Client: I have an antibody Fv designed against the FAD-binding FR-type domain of the probable dihydroorotate dehydrogenase B (NAD(+)) electron transfer subunit from Methanothermobacter thermautotrophicus.

The target is: NVPEVLEIKRIVEESESVKTFIFSWDFRREVRPGQFVMVWDFRDEKPMSVSLIDPVRSEIGISIRRVGEFTDRVHGLSEGDLLGIRGPYGRGFEL

The starting design is: VH: QVQLVQSGAEVKKPGASVKVSCKAFGYTFTDSLIHWVRQAPGQGLEWVGWIRPETGKTNYAQKFQGRVTMTRDTSISTAYMELSRLRSDDTAVYYCARLSTDEFGYAIWGQGTMVTVSS VL: DIQMTQSPSSVSASVGDRVTIACRASESVGMGLNWYQQRPGKAPQLLIYAAKYLQSGVPSRFSGSGSGTDFTLTINSLQPEDFATYYCQQPYIKRLTFGGGTKLEIK

Folding the sequences together gives this model.
């Protein structure tokens, strides 16, 4: 259960308080809507919902609202910076 | 086989430019950053910058701003680093590297390209 | 930029010895620290990522520990192939920085 260290591919500013962080993802490892990942900034680790699943571009997105110290630090990151990711976890939505 | 294969050694005079290539094999070139790192003889590793092959976006170390240009040609899965106005202290081995450590990738370094700057 | 300071700059040791190499960051990087091995004439190779996780194929005699600003690479029971230069690297902040290296030489 070792975290993967992924490069931030791009960041979409959804609002003043919400950003979506996009990562490359190999969809041989399945991801479903409603699942979450543990996001690790190498200090703290928090659960975050997977908000974008794009198998065509081989991308996932994780939307993070700025609500505290951890999310403030993550919001300060840029393209090319790293985050640890574990998961996905949870049942997800069955479609 | 995932690998990065670099162009051959170069000898240049001060004031010239050099362009090093880095061809990727065995993975989707546009999925990961390509970093450039150099190592002067007998010294440690120094980061030069990165390029995102999908978009061509770059991020250069401050020391190299204005002298380095990183480009790529996605049709041949090749990244390039050009360093201009060379001086003797630019003599180094220049490496390209893919540094992600995800489940399906490895940290992979090219074999290095020796650039010698001498008058 | 985050400065990475390695110590010692070189160490002499014998096959079978236990060696510890230290790395200090000028600011906290949490567990965002990697260790590389470089044999003479070769490109660096990743040993340990995120302070303590061994890269695939790395022997278990290598271990990493630490968090924040102070980190350690330990090699238990040195083998002939371990005589190389070792670098720490912080990849957490967009400007990658490397330590100055620790050369491990045969006594």
């Amino acid at each position: 259960n070792v975290p993967e260290v992924l490069e931030i591919k791009r960041i979409v500013e959804e609002s003043e308080s919400v950003k979506t962080f996009i990562f490359s993802w190999d969809f041989r490892r399945e991801v479903r809507p409603g699942q979450f990942v543990m996001v690790w900034d190498f200090r703290d680790e928090k659960p975050m919902s997977v908000s974008l699943i794009d198998p065509v571009r081989s991308e996932i997105g994780i939307s993070i609202r700025r609500v505290g110290e951890f999310t403030d630090r993550v919001h300060g990151l840029s393209e090319g910076d790293l985050l640890g990711i574990r998961g996905p976890y949870g049942r997800g939505f069955e479609l | 086989q995932v690998q990065l294969v670099q162009s051959g050694a170069e000898v240049k005079k001060p004031g010239a430019s050099v362009k090093v290539s880095c061809k990727a094999f065995g993975y989707t070139f546009t999925d990961s950053l390509i970093h450039w790192v150099r190592q002067a003889p007998g010294q440690g590793l120094e980061w030069v910058g990165w390029i995102r092959p999908e978009t061509g976006k770059t991020n250069y170390a401050q020391k190299f701003q204005g002298r380095v240009t990183m480009t790529r040609d996605t049709s041949i899965s090749t990244a390039y680093m050009e360093l201009s106005r060379l001086r003797s202290d630019d003599t180094a081995v220049y490496y390209c590297a893919r540094l992600s450590t995800d489940e399906f990738g490895y940290a992979i370094w090219g074999q290095g390209t020796m650039v010698t700057v001498s008058s | 930029d985050i400065q990475m300071t390695q110590s010692p700059s070189s160490v002499s040791a014998s096959v079978g010895d236990r060696v510890t190499i230290a790395c200090r960051a000028s600011e906290s990087v949490g567990m965002g620290l990697n260790w590389y091995q470089q044999r003479p004439g070769k490109a660096p190779q990743l040993l340990i990522y995120a302070a303590k996780y061994l890269q695939s194929g790395v022997p278990s005699r290598f271990s990493g520990s630490g968090s924040g600003t102070d980190f350690t690479l330990t090699i238990n029971s040195l083998q002939p192939e371990d005589f190389a230069t070792y670098y720490c690297q912080q990849p957490y902040i967009k400007r990658l920085t490397f330590g100055g290296g620790t050369k491990l030489e045969i006594k």

How does it sit?

Consultant: Every structure and outcome here is a computed prediction, and real binding may differ. HC and LC mark the binder's heavy and light chains, and each chain is numbered sequentially.

The HC side is largely polar. HC Leu33 makes a backbone hydrogen bond to target Glu7. HC Arg52 and Lys57 form salt bridges with target Glu79, as HC Glu54 does with target Lys9 and Arg57. LC Met31, Tyr49, Ala50, Tyr53 and Tyr92 cover a hydrophobic patch comprising target Val2, Pro3, Val5, Trp40 and Phe42. This design is our first template, the base for substitutions.

Client: Is predicted binding worse or better with HC phenylalanine 104 to leucine, plus LC glycine 30 to aspartate, tyrosine 49 to asparagine and tyrosine 53 to phenylalanine?

Consultant: Much worse, with no reliable placement on the target. In the template, HC Phe104 rests against target Asp26 and Arg28, and both tyrosines cover the hydrophobic patch. Losing aromatic surface may hurt, but no single substitution can be blamed.

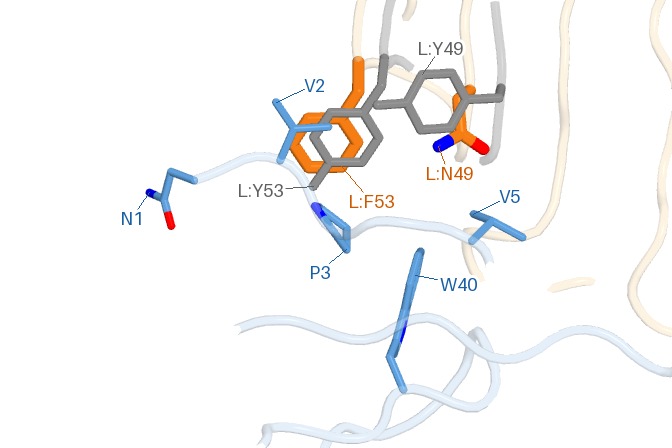
LC tyrosine 53 to phenylalanine and tyrosine 49 to asparagine near target Val2, Val5 and Trp40, with old side chains gray, new ones orange and target residues blue. In every panel, a dashed line is a polar contact in that particular model; the discussion ignores those that don't recur across predictions.

Client: Is LC tyrosine 53 to isoleucine expected to increase affinity?

Consultant: No; a decrease is expected. Tyrosine spans target Val2, Pro3 and Trp40, whereas isoleucine reaches only Val2. A broad ring seems to cover this patch better than a short, branched side chain.

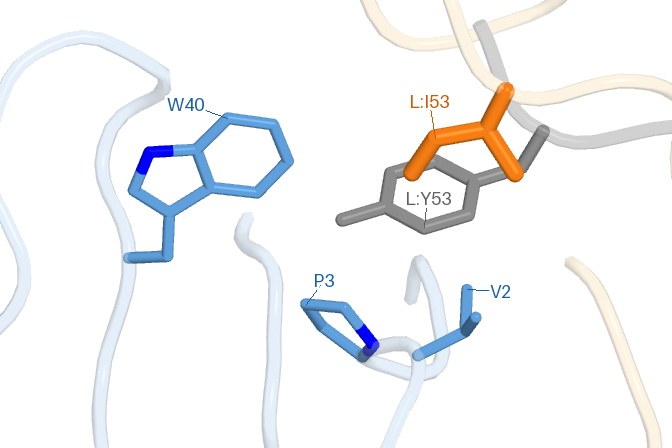
LC tyrosine 53 to isoleucine beside target Val2, Pro3 and Trp40.

Client: What happens if we go with LC valine 29 to aspartate, tyrosine 92 to asparagine and lysine 94 to phenylalanine?

Consultant: Predicted binding gets far weaker. LC Tyr92 normally lies against target Asp41 and Phe42, LC Val29 grazes that phenylalanine, and the LC Lys94 backbone bonds to target Asp81. The variant's pose is uncertain, but removing a ring and adding charge beside a hydrophobic patch are plausible costs.

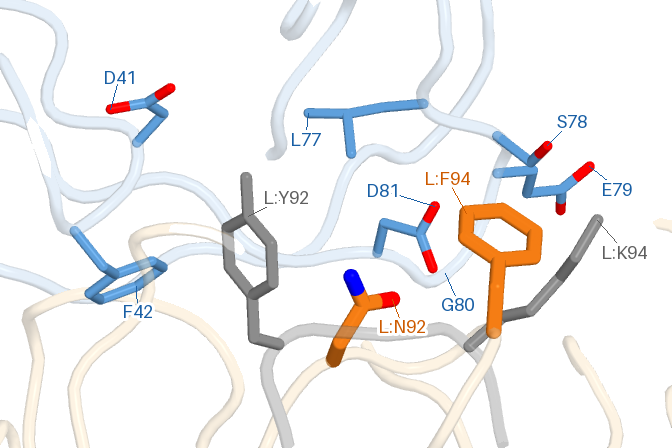
LC tyrosine 92 to asparagine and lysine 94 to phenylalanine, overlaid on the template's pose near target Asp41, Phe42 and Asp81.

Client: Would the LC alanine 50 to tyrosine variant be a stronger or weaker candidate?

Consultant: Far weaker, the prediction suggests, and no convincing complex emerges. Alanine's methyl group already meets target Trp40 and Phe42, so there is probably no room for a ring.

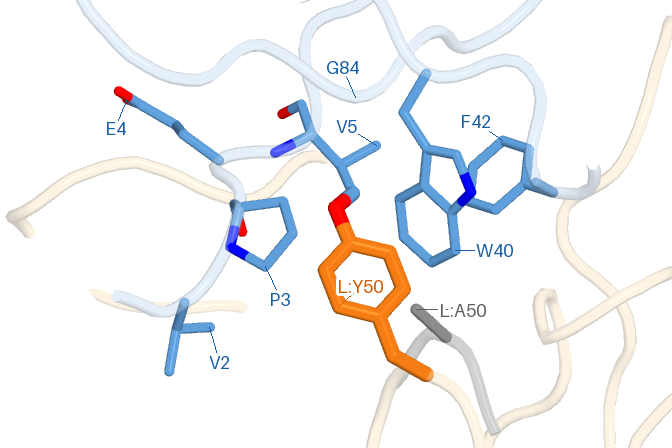
LC alanine 50 to tyrosine beside target Trp40 and Phe42.

Client: Is binding worse or better with HC arginine 52 to aspartate, lysine 57 to tyrosine and aspartate 102 to leucine, plus LC glycine 30 to leucine?

Consultant: Much worse, as modelled, with no dependable pose. The arginine and lysine both pair with target Glu79, while the other two positions hardly touch the target. Removing both positive charges and placing an acid near that glutamate is a likely cause, though it isn't isolated.

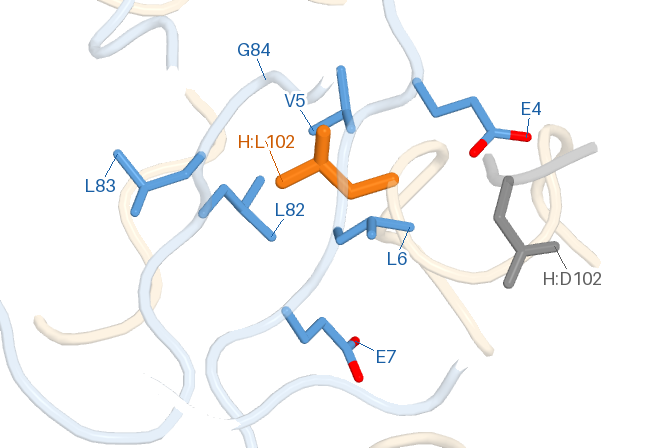
HC aspartate 102 to leucine, overlaid on the template's pose near target Glu4, Val5 and Leu6.

Client: Should we expect higher affinity from HC serine 32 to methionine, plus LC serine 28 to threonine, alanine 50 to serine and tyrosine 53 to histidine?

Consultant: No; a large decrease is expected, and the new contacts can't be placed reliably. LC Ala50 and Tyr53 both meet target Trp40, which may disfavor more polar neighbors. The serine substitutions, near target Glu7 and Arg43, could also contribute.

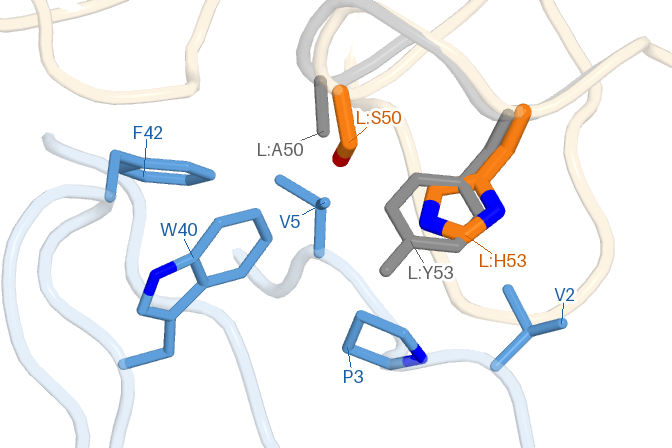
LC tyrosine 53 to histidine and alanine 50 to serine, overlaid on the template's pose near target Trp40 and Phe42.

Client: What happens with HC serine 32 to tyrosine and leucine 33 to phenylalanine, plus LC lysine 94 to glycine?

Consultant: Computed binding gets much weaker. HC Phe33 adds contact with target Glu79 and Gly80, but HC Arg52 loses its packing against target Glu79 and its bond to the target Ile8 backbone. LC Gly94 also drops the bond to target Asp81. The added bulk may be unsettling useful polar contacts.

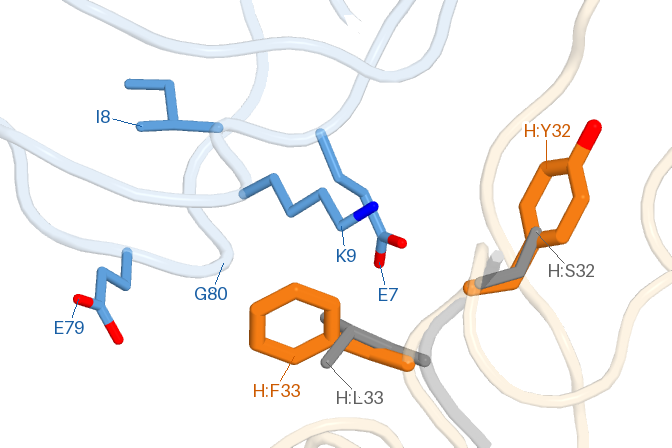
HC leucine 33 to phenylalanine and serine 32 to tyrosine near target Glu7, Glu79 and Gly80.

Client: Would LC valine 29 to isoleucine, isoleucine 93 to arginine and lysine 94 to serine make a stronger or weaker candidate?

Consultant: Stronger, by prediction, so this becomes the template. LC Ser94 keeps the backbone bond to target Asp81 and now nestles against target Gly80. LC Arg93 only brushes target Gly76, Leu77 and Asp81, though its charge may suit this acidic stretch. LC Ile29 still just grazes target Phe42. The credit belongs to the set.

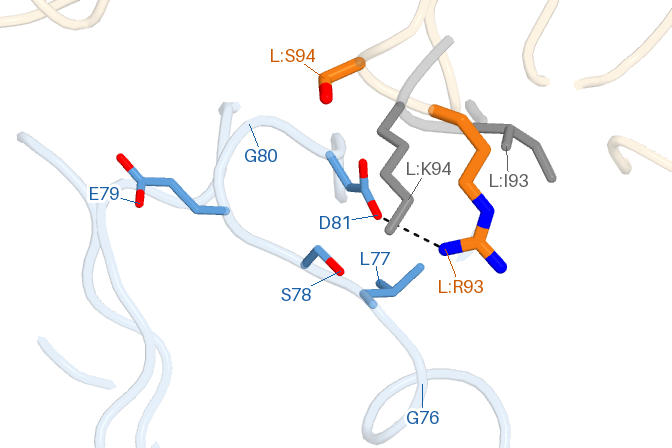
LC lysine 94 to serine and isoleucine 93 to arginine along target Gly76 through Asp81.

Client: Is predicted binding worse or better with LC glycine 32 to valine?

Consultant: Much worse. Valine presses on target Phe42, which glycine scarcely reaches, but backbone hydrogen bonds from HC Leu33 to target Glu7 and HC Thr101 to target Val5 disappear. The branched side chain may wedge the binder out of position.

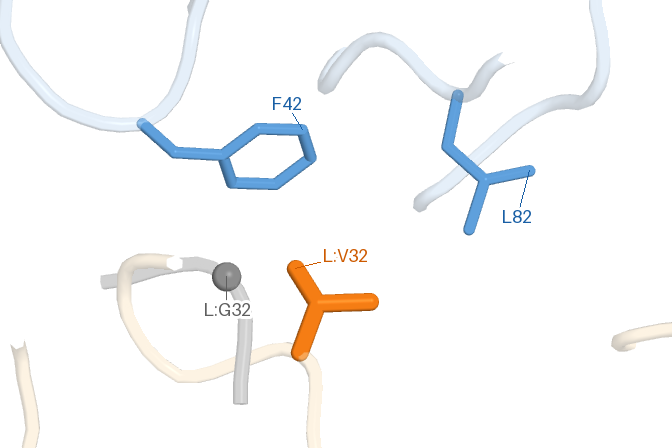
LC glycine 32 to valine near target Phe42 and Leu82.

Client: Are HC leucine 33 to asparagine and lysine 57 to arginine, plus LC glycine 30 to tryptophan, expected to increase affinity?

Consultant: No; a large decrease is expected. Asparagine adds a hydrogen bond to target Glu7, arginine keeps the salt bridge, and tryptophan covers target Phe42 and Arg43. However, HC position 33 leaves target Gly80, and LC Tyr92 loses contacts with target Phe42 and Leu82. The gains apparently don't cover the losses.

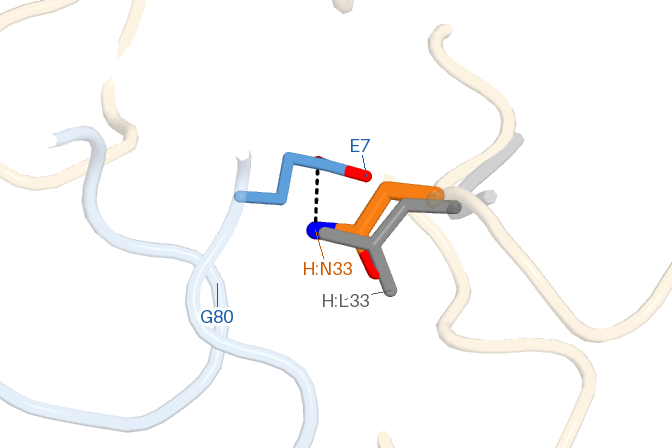
HC leucine 33 to asparagine beside target Glu7 and Gly80.

Client: What happens if we go with LC glycine 32 to alanine?

Consultant: Nothing really; predicted binding is roughly unchanged, and the template stays. The methyl group firms up contact with target Phe42, while LC Tyr92 loses its backbone bond to target Leu82. Alanine seems to fit where valine is too large.

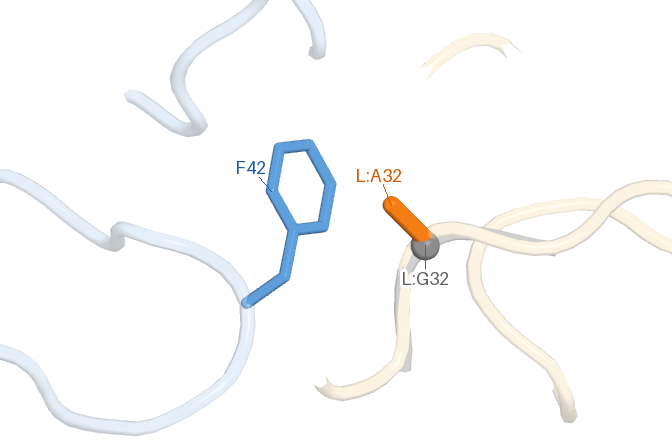
LC glycine 32 to alanine beside target Phe42.

Client: Would LC serine 28 to alanine, tyrosine 49 to phenylalanine, tyrosine 53 to phenylalanine and arginine 93 to alanine give a stronger or weaker candidate?

Consultant: Weaker, as modelled. Both rings keep their partners, but LC position 28 loses its backbone bond to target Arg43, LC position 93 withdraws from target Gly76 and Leu77, and LC Tyr92 again releases target Leu82. Preserving the aromatic packing appears insufficient.

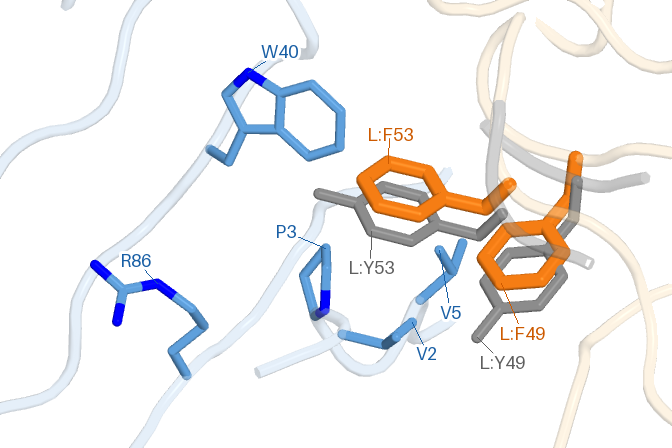
LC tyrosines 49 and 53 to phenylalanine near target Val2, Pro3, Val5 and Trp40.

Client: Is binding worse or better with HC leucine 33 to histidine and threonine 101 to isoleucine, plus LC tyrosine 49 to phenylalanine and serine 94 to histidine?

Consultant: Worse, in the prediction. HC His33 gains a hydrogen bond to target Glu7, but HC Arg52 loses its salt bridge there. HC Ile101 trades threonine's side-chain bond to target Val5 for packing, and LC His94 lacks serine's fit against target Gly80. Any of these could matter.

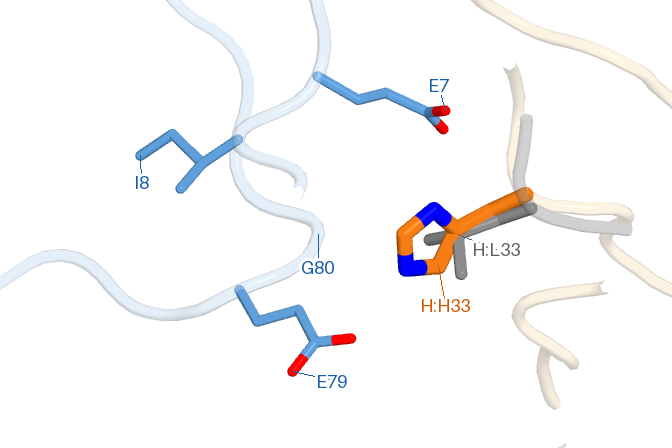
HC leucine 33 to histidine near target Glu7 and Gly80.

Client: Is LC leucine 96 to tryptophan expected to increase affinity?

Consultant: Yes, an increase is expected, and it joins the template. Neither residue touches the target consistently. Elsewhere, HC Leu99 gains contact with target Leu82, while HC Thr101 loses its backbone bond to target Val5. The contacts don't settle why it helps; tryptophan may support neighboring loops.

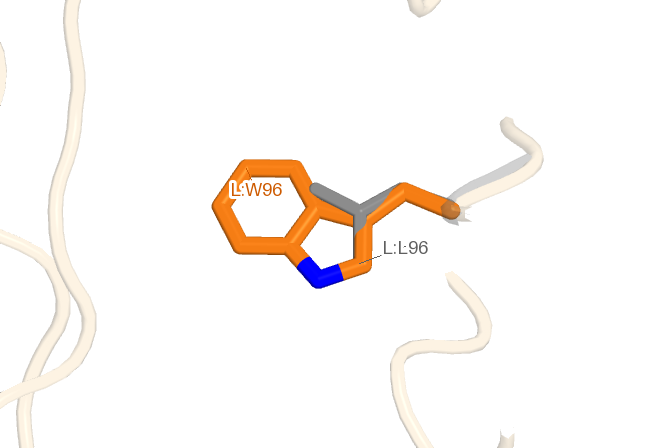
LC leucine 96 to tryptophan, with no target residue near enough to show.

Client: What happens with HC glutamate 103 to tyrosine, plus LC glycine 32 to alanine and arginine 95 to proline?

Consultant: Modelled binding gets far weaker. Alanine meets target Phe42, but tyrosine loses glutamate's faint contact with target Glu4, and HC Asp31 and Glu54 lose their links to target Ser24 and Arg57. LC position 95 has no steady contact either way, so proline might act by distorting its loop.

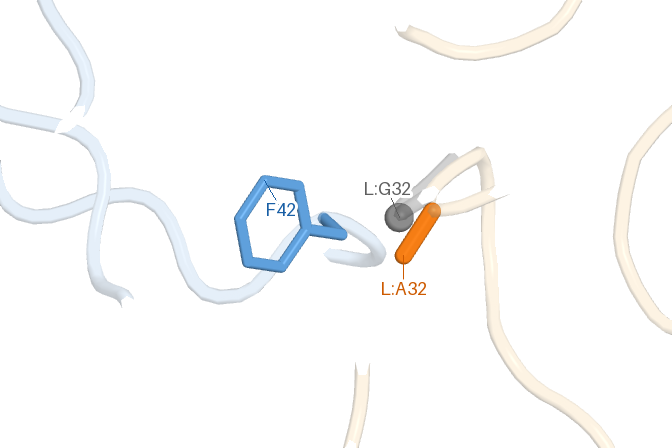
LC glycine 32 to alanine next to target Phe42.

Client: Would LC glycine 32 to alanine alone make the current template a stronger or weaker candidate?

Consultant: Neither; it is predicted to be equivalent and isn't kept. Closer contact with target Phe42 again brings no clear benefit. That suggests the previous variant's drop involves its other substitutions.

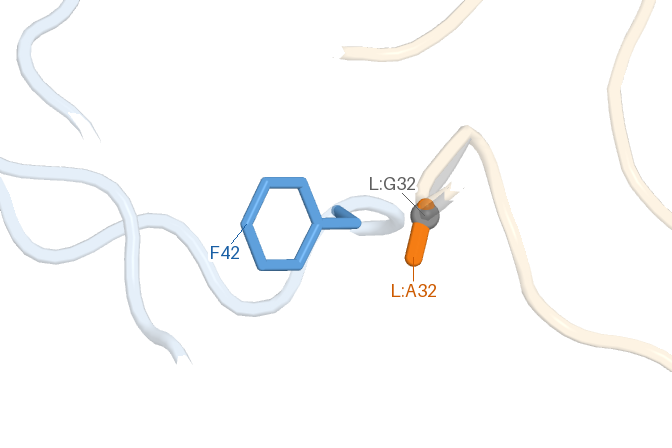
LC glycine 32 to alanine, shown with target Phe42.

Client: Is predicted binding worse or better with HC histidine 35 to methionine and threonine 101 to arginine, plus LC methionine 31 to valine and tyrosine 49 to valine?

Consultant: Much worse. LC Val31 preserves methionine's contacts, but LC Val49 no longer reaches target Val2 and Val5. HC Met35 loses a light touch on target Glu7, and HC Arg101 bonds to target Ser24 while HC Asp31 lets go of it. Shortening LC Tyr49 may be part of the cost.

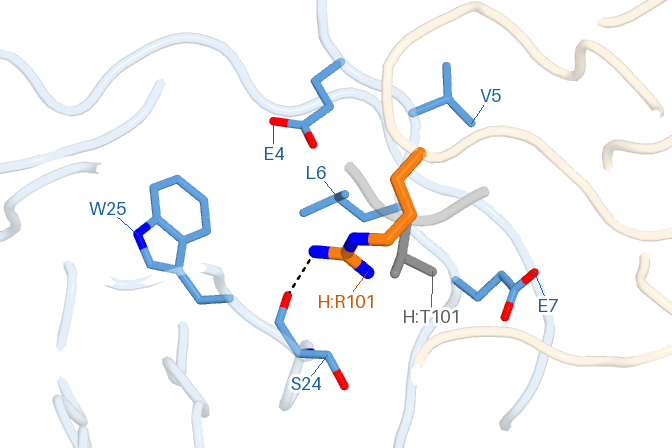
HC threonine 101 to arginine near target Val5, Leu6 and Ser24.

Client: Are HC glutamate 103 to tyrosine and alanine 107 to glycine, plus LC methionine 31 to leucine and glycine 32 to alanine, expected to increase affinity?

Consultant: Yes, an increase is expected, making this the template. Where glutamate only grazes target Glu4, HC Tyr103 lies against target Glu4 and Leu6 and pairs backbones with target Val5. LC Leu31 keeps target Trp40 and the backbone bond to target Phe42, whose packing partner is now LC Ala32. Some polar links go, including HC Arg52's salt bridge with target Glu7.

The same tyrosine also appears in a variant predicted to be far weaker, so context seems to matter. HC Gly107 makes no steady contact but might let the loop settle differently.

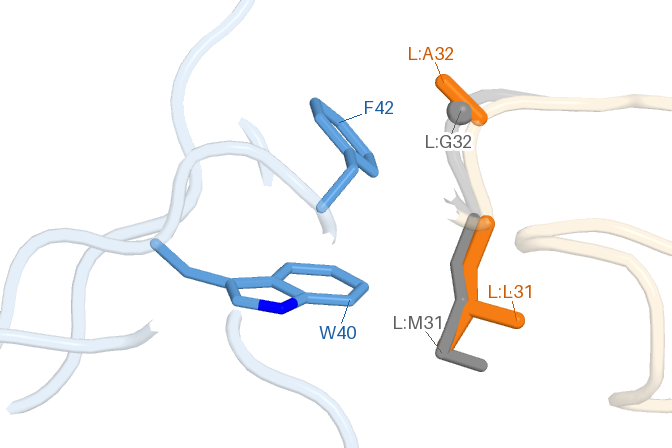
LC methionine 31 to leucine and glycine 32 to alanine beside target Trp40 and Phe42.

Client: Which design is best overall?

Consultant: That one, predicted to bind far better than the start, with a confidently modelled interface. It carries HC Tyr103 and Gly107, and LC Ile29, Leu31, Ala32, Arg93, Ser94 and Trp96.

Its sequence is: VH: QVQLVQSGAEVKKPGASVKVSCKAFGYTFTDSLIHWVRQAPGQGLEWVGWIRPETGKTNYAQKFQGRVTMTRDTSISTAYMELSRLRSDDTAVYYCARLSTDYFGYGIWGQGTMVTVSS VL: DIQMTQSPSSVSASVGDRVTIACRASESIGLALNWYQQRPGKAPQLLIYAAKYLQSGVPSRFSGSGSGTDFTLTINSLQPEDFATYYCQQPYRSRWTFGGGTKLEIK

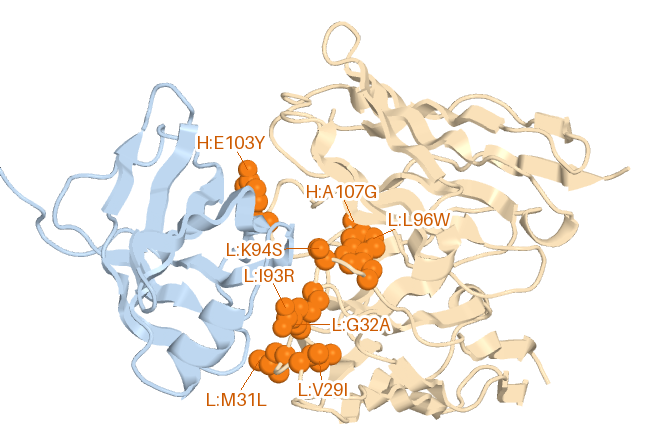
The final complex, with the target pale blue, the binder pale orange and side chains that differ from the start as orange spheres.

Client: So what does this target want from a binder?

Consultant: The predictions favor hydrophobic cover for target Val2, Trp40 and Phe42: rings at LC 49, 53 and 92, a nonpolar side chain at LC 31, and small residues at LC 32 and 50.

Along the target's acidic stretch they favor positive charge, with HC Arg52 and Lys57 at target Glu79 and LC Arg93 at target Asp81, plus compact LC Ser94 against target Gly80. Target Glu7 takes hydrogen bonds from HC Ser32, HC Tyr106 and the HC Leu33 backbone. HC Tyr103 and Phe104 cover the target's N-terminal segment in the final combination, and LC Trp96 appears to help indirectly.

The clearest things to avoid are bulk at LC 32 or 50 and trading the LC 53 ring for a short branched chain. Combined variants also caution against removing the positive charges facing target Glu79 or replacing HC Leu33. Judge each new contact by what it displaces elsewhere.